# Side-chain swaps in a minibinder against a bacterial carboxypeptidase

The target was a bacterial carboxypeptidase of the M20(D) family.

Target sequence: MNQQLIEALKSKEDKMIEIRRYLHQHPELSFHEDETAKYIAEFYKGKDVEVETNVGPRGIKVTIDSGKPGKTLAIRADFDALPITEDTGLSFASQNKGVMHACGHDAHTAYMLVLAETLAEMKDSFTGKSRCDTSTS

Starting binder: QNYNNPKNPELEILVVRREDGGWRLRLYDVRSGRILMEVTYVGADRRILLDIAEAYAEFFSEREGKRVLIVVRN

Predicted complex (target, then binder):
């Protein structure tokens, strides 16, 4: 798992950047993350994972089952943004006035999505289940 | 033992042994103290958490210019 996982994640760096930039452009405040939740649900469509949406108001629970007995890996990350006006000048700056991912939840949410996708592609390489939960903080 | 020790880290990944014999990874924003991501593993072999931490640190230091510290405690 060790070097194989690292190499697989490295091969997906461009996808991770793409996801992070999308989330950064479309930040949503806590309890208002409807489009973020929709984007994450759409990301998982067609992937070899089980998805539960609307966990709480907008949470998404993803299970990646290797099909082999083993211990569970559980991953969680928050996807809410802050009420901060972005003045960074970035090409992918927030398009939602007065709202910004100033705490970096876009970055680690993007990382978790790519990690979940990678684990789904590597089921022969681990045992047990991985669970990836995204929600508001 | 601290293998990734940048000066003035912006992010810290702390990997610790749980009392139940499993392992926990927490990604911290150093400035605010907030937990950004948490990984728990109930098995005794922490290698998966180290792989996750190393991949995170490599990507975000290389592509985002973030100073990422990894700390492992038994």
């Amino acid at each position: 798992m060790n070097q194989q996982l690292i190499e697989a994640l490295k091969s997906k760096e461009d996808k991770m950047i793409e996801i992070r930039r999308y989330l950064h452009q479309h930040p949503e405040l806590s309890f208002h993350e409807d489009e973020t939740a929709k984007y994450i649900a759409e990301f998982y469509k067609g992937k070899d994972v089980e998805v539960e949406t609307n966990v709480g108001p907008r949470g998404i629970k993803v299970t990646i089952d290797s099909g082999k007995p083993g211990k569970t890996l559980a991953i969680r990350a928050d996807f809410d943004a802050l009420p901060i006006t972005e003045d960074t000048g970035l090409s992918f700056a927030s398009q939602n006035k007065g709202v910004m991912h100033a705490c970096g939840h876009d970055a680690h949410t993007a990382y978790m999505l790519v990690l979940a996708e990678t684990l789904a592609e590597m089921k022969d390489s681990f045992t047990g289940k991985s669970r990836c939960d995204t929600s508001t903080s | 033992q601290n293998y990734n020790n940048p000066k003035n880290p912006e992010l810290e990944i702390l990997v610790v042994r749980r009392e139940d014999g499993g392992w926990r990874l927490r990604l911290y924003d150093v400035r605010s103290g907030r937990i950004l991501m948490e990984v728990t593993y109930v098995g005794a072999d922490r290698r998966i958490l180290l792989d996750i931490a190393e991949a995170y640190a490599e990507f975000f230091s290389e592509r985002e210019g973030k100073r990422v510290l990894i700390v492992v405690r038994n």

All structures and effects on binding described here were computed, and none was measured experimentally.

## The binder's helix and the target's N-terminal end

The first design, L49K/E64L, was predicted to recognize the target less well than the starting baseline. On the binder's helix, Leu49 had grazed target Leu73, whereas Lys49 found no steady partner. Glu64 had formed a salt bridge with target Arg20, but Leu64 lay against target Leu5, with the binder in a different pose. Either swap could have been responsible.

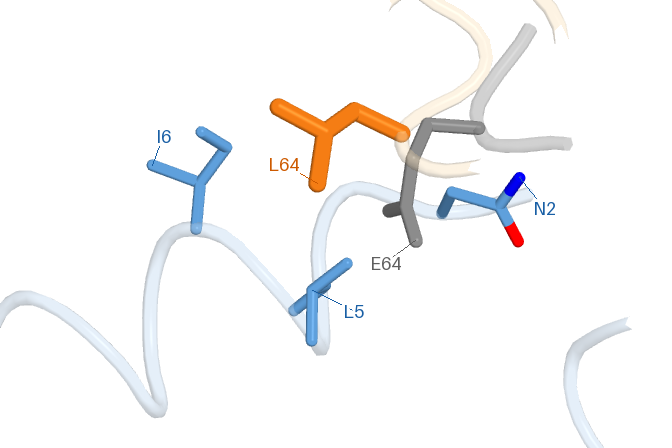
E64L near target Asn2, Leu5 and Ile6, with the old binder laid onto the new pose, the old side chain gray, the new one orange and target residues blue. These views use one predicted model apiece and draw its polar contacts as dashes; the text goes by what most predictions agree on, which may be fewer bonds.

Swapped into the baseline, D51Y impaired predicted binding. Binder Asp51 had rested against target Asn2 and hydrogen-bonded to its backbone. Tyrosine kept only the packing, so the lost bond may have outweighed new contacts elsewhere.

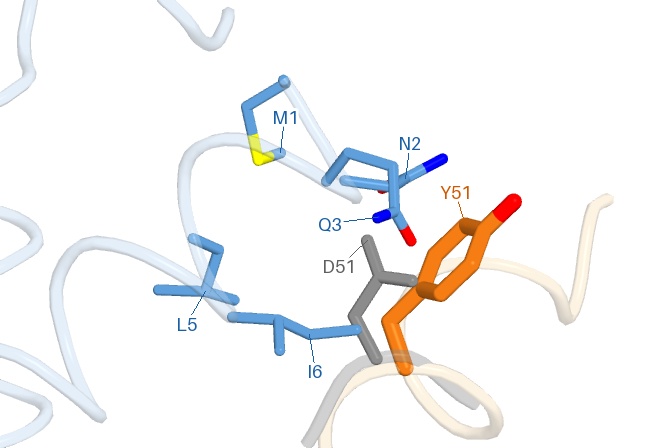
D51Y among target Met1, Asn2, Gln3, Leu5 and Ile6.

There was reason to expect that I48H would make binding much weaker. Ile48, also on the binder's helix, had leaned on target Leu73, and with histidine the binder could not be placed reliably. A polar ring probably suited this hydrophobic spot poorly.

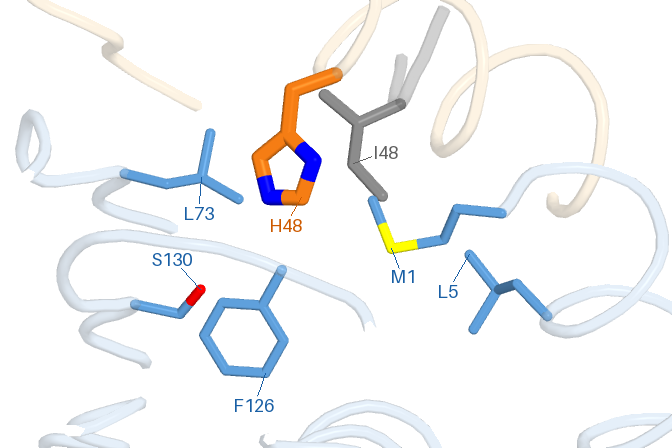
I48H with target Met1, Leu5, Leu73 and Phe126.

## The binder's strands, loops and mid-helix

With R34Y, predicted binding was essentially untouched. In this binder loop, arginine and tyrosine both lay against target Cys103, which suggested that the contact did not need a positive charge. The starting sequence remained the baseline.

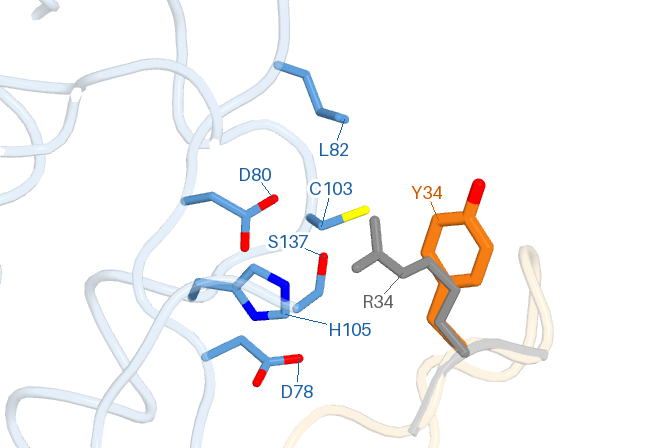
R34Y near target Asp80, Cys103, His105 and Ser137.

Introducing L27V/T40R gave tighter modelled binding, and this design became the baseline. Val27, on the binder's second strand, only brushed target His108, as leucine had. On the third strand, Arg40 kept threonine's backbone pairing with target Ala74 and added some packing against it. Elsewhere, binder Leu11, Asp51 and Phe59 gained contacts with target His108, Ile6 and Tyr111, respectively, while binder Ile52 lost its hold on target Tyr111 and Leu115. Neither swap could be credited alone.

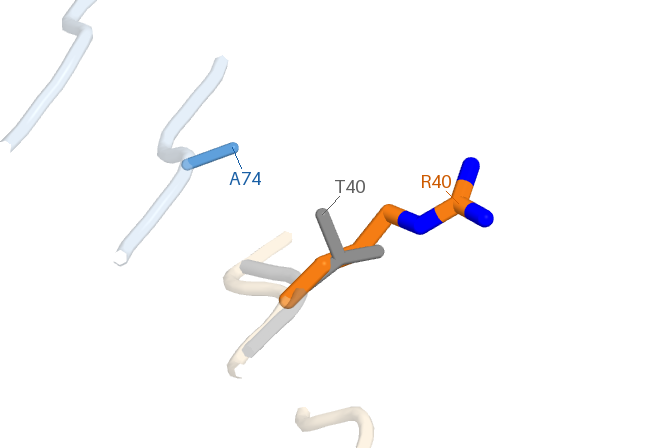
T40R beside target Ala74.

With A55F, recognition was expected to deteriorate. Ala55, midway along the binder's helix, had only skimmed target Leu9 and Tyr111. Phenylalanine pressed against both, as well as target Lys10, Glu13 and Met16, but binder Phe59 lost target Tyr111 and binder Leu11 lost target His108. The ring appeared to make its contacts by crowding out others, and alanine stayed.

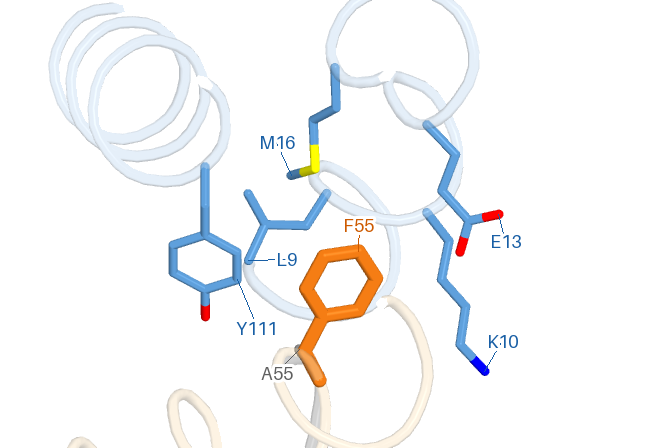
A55F among target Leu9, Lys10, Glu13, Met16 and Tyr111.

Placed in the baseline, V42S boosted computed binding and was carried forward. In the loop after the binder's third strand, Val42 had touched target Lys71 and Thr72 and paired with the Thr72 backbone. Serine gave up the packing, kept the pairing and added another hydrogen bond to that backbone. A small hydroxyl seemed to suit this strand edge better than a branched hydrocarbon.

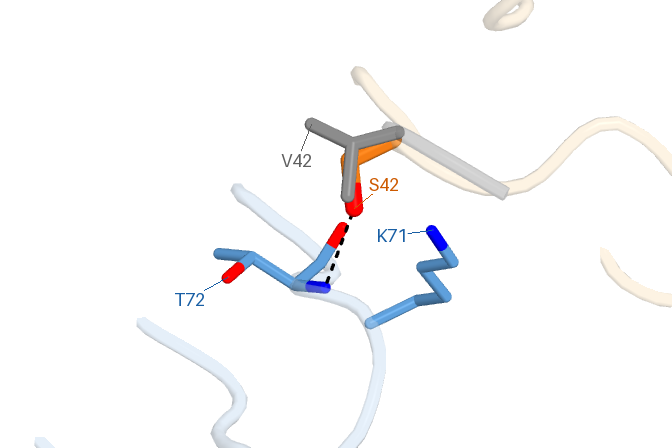
V42S beside target Lys71 and Thr72.

R40Y was expected to make binding neither stronger nor weaker, and the baseline kept arginine. Binder Tyr40 made the same backbone hydrogen bond to target Ala74, an interaction that asks little of the side chain.

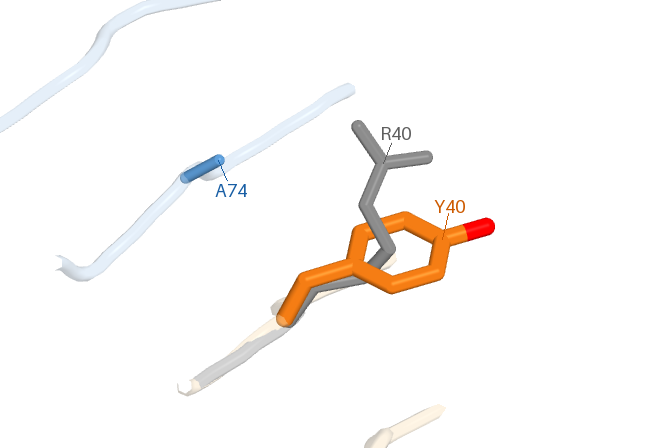
R40Y beside target Ala74, with the old binder laid onto the new pose.

When R40I was made instead, predicted binding was about the same, and the swap was not kept. The backbone bond to target Ala74 persisted. Beta-branched residues generally favor strands, but that brought no evident advantage here.

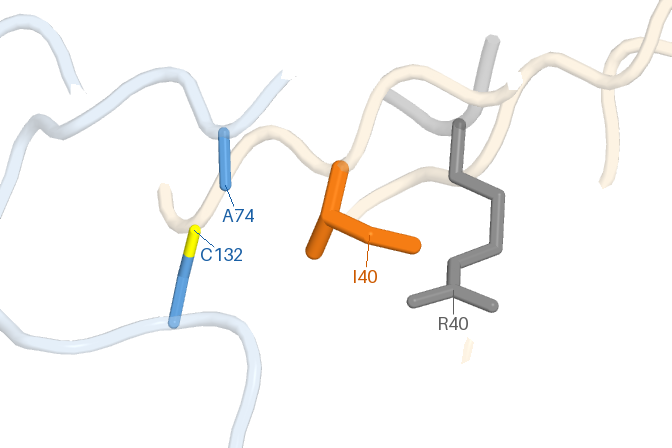
R40I with target Ala74 and Cys132.

## The far half of the helix and the paired strand

Introducing E64Y left modelled binding steady. At the end of the binder's helix, the salt bridge from Glu64 to target Arg20 gave way to tyrosine packing against the same arginine. One interaction plausibly compensated for the other, and glutamate stayed.

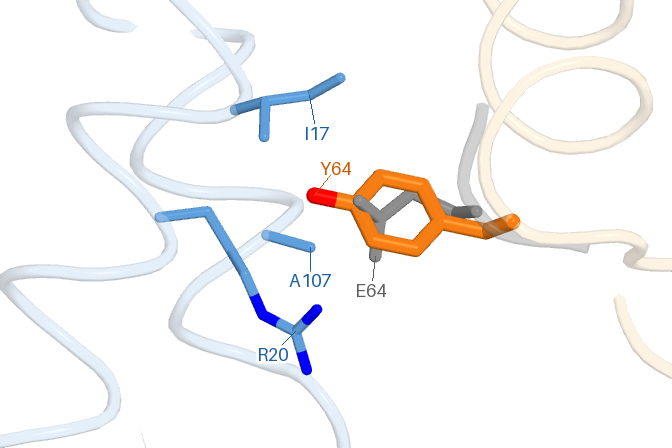
E64Y near target Ile17, Arg20 and Ala107.

With Y56L, recognition was predicted to decline. Binder Tyr56 had nestled against target His108 and Tyr111, with hydrogen bonds to both. Leucine retained only the packing on Tyr111. This helix position apparently needed more than hydrophobicity, perhaps the ring's reach, its hydroxyl or both.

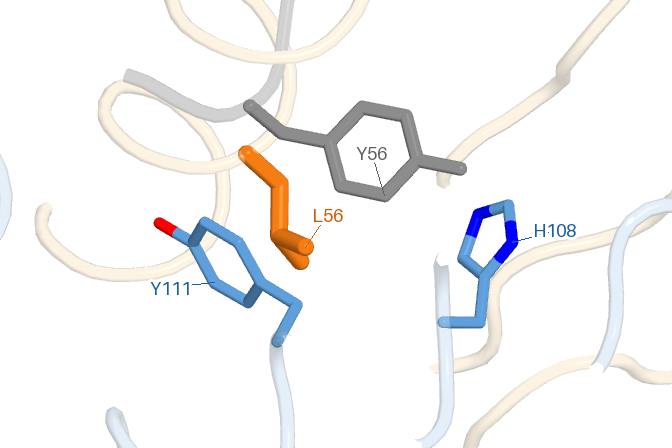
Y56L beside target His108 and Tyr111.

Swapped into the baseline, N5D/R40T did not appreciably alter computed binding and was not retained. Neither asparagine nor aspartate at binder loop position 5 had a lasting target contact, and Thr40 kept the backbone bond to target Ala74. This hinted that the earlier L27V/T40R gain owed little to arginine, although Val27 was never tested alone and its faint contact offered no explanation.

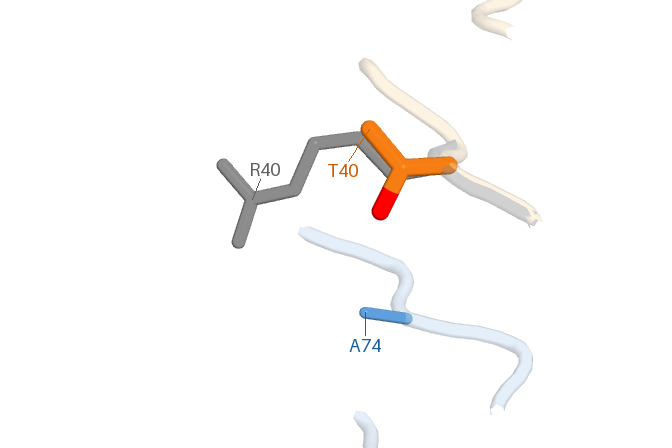
R40T beside target Ala74.

There was reason to expect weaker binding from R34G/F59G. Binder Arg34 had touched target Cys103, while Phe59 had covered target Glu13, Met16, Ile17 and Tyr111. Neither glycine held a contact, and binder Arg63 lost its salt bridge to target Asp14. Removing the ring and putting flexible glycine in a helix was a plausible cause, but the loop swap could also have contributed.

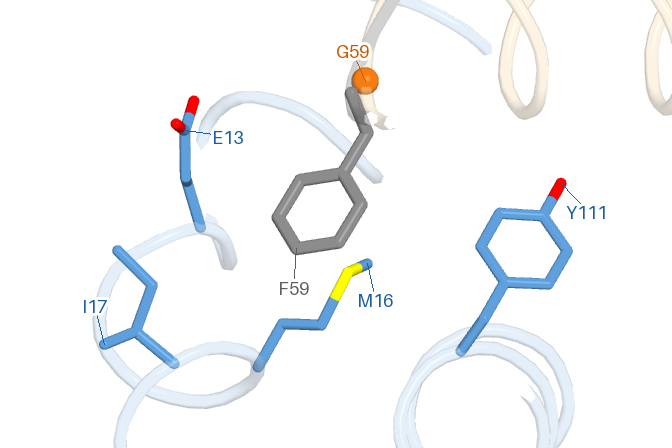
F59G facing target Glu13, Met16, Ile17 and Tyr111.

When R40N was made, predicted binding was largely unaffected, and the baseline stood. Asparagine paired with target Ala74 through its backbone, like every other residue tried at this binder position.

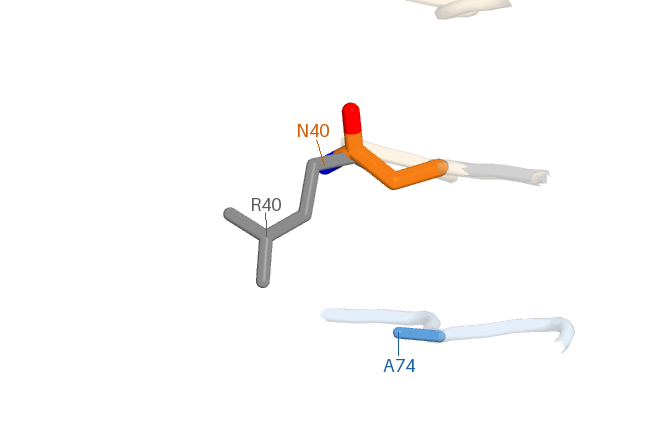
R40N beside target Ala74.

Introducing L11Q/Y41K gave far looser modelled binding. On the binder's first strand, Leu11 had rested on target His108, which glutamine scarcely reached. On the third, Tyr41 had spanned target Lys71 and Leu73, whereas lysine kept only Leu73 and may have been repelled by Lys71. Both swaps removed packing, so the loss could not be assigned to either.

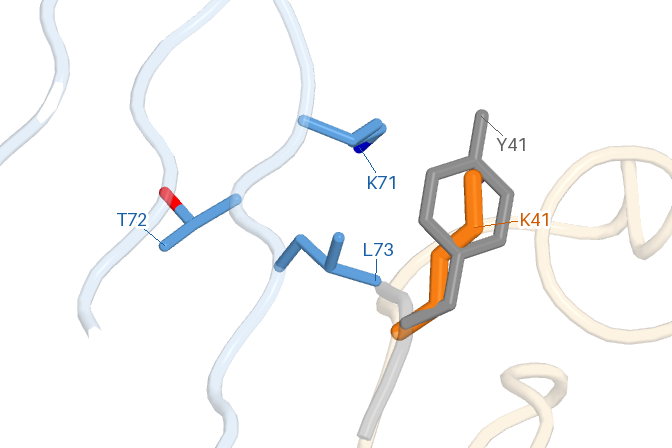
Y41K beside target Lys71, Thr72 and Leu73.

With F59Y, recognition was predicted to improve, and the swap was kept. Binder Tyr59 covered the same target residues as phenylalanine: Glu13, Met16, Ile17 and Tyr111. Elsewhere, binder Arg34 gained a hydrogen bond to target His105, and binder Ile48 and Ala55 settled against target Asn2 and Ile6, respectively. The ring's own contacts did not explain the gain, which may have reflected a subtle reseating of the binder.

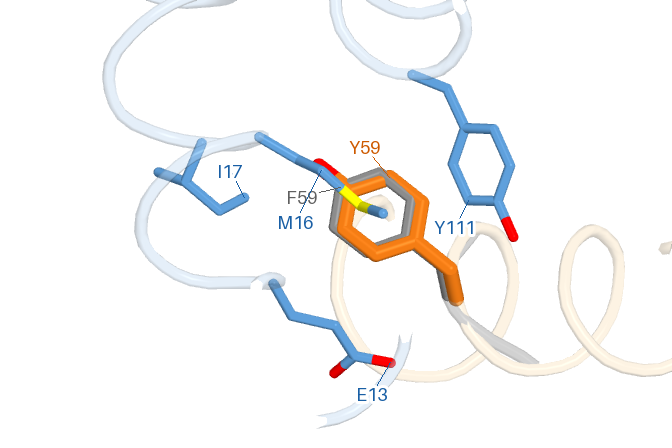
F59Y facing target Glu13, Met16, Ile17 and Tyr111.

## The whole interface

The best design carried L27V/T40R/V42S/F59Y. It was predicted to bind far better than the start, and its interface was modelled with confidence.

Final binder: QNYNNPKNPELEILVVRREDGGWRLRVYDVRSGRILMEVRYSGADRRILLDIAEAYAEYFSEREGKRVLIVVRN

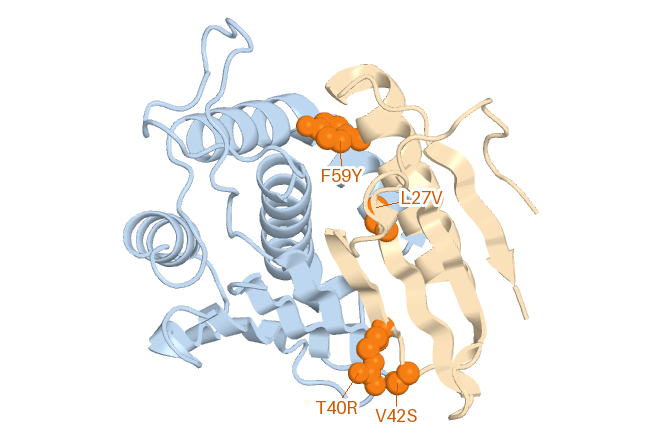
The final complex, with the target pale blue, the binder pale orange and the side chains changed by L27V/T40R/V42S/F59Y as orange spheres.

The predictions favored a binder whose third strand and adjoining loop paired with the target's backbone, through Glu38 to target Arg76, position 40 to Ala74 and position 42 to Thr72. Position 40 accepted varied side chains, whereas 42 did better with a small, hydrogen-bonding serine. Binder Val39 and Tyr41 supplied packing around target Leu73, and Leu11 and Leu36 lay against target His108.

Along the binder's helix, the models favored hydrophobic Ile48, hydrogen-bonding Asp51, small Ala55 and tyrosines at 56 and 59, which joined Phe60 around target Tyr111. Salt bridges ran from binder Glu58 to target Lys10, Arg63 to Glu13 and Asp14, and Glu64 to Arg20, although tyrosine served about as well at 64.

The predictions argued most strongly against histidine at binder position 48 and the combined polar swaps at 11 and 41. They also disfavored bulky rings at 51 or 55, leucine at 56, the paired glycines at 34 and 59, and lysine at 49 together with leucine at 64.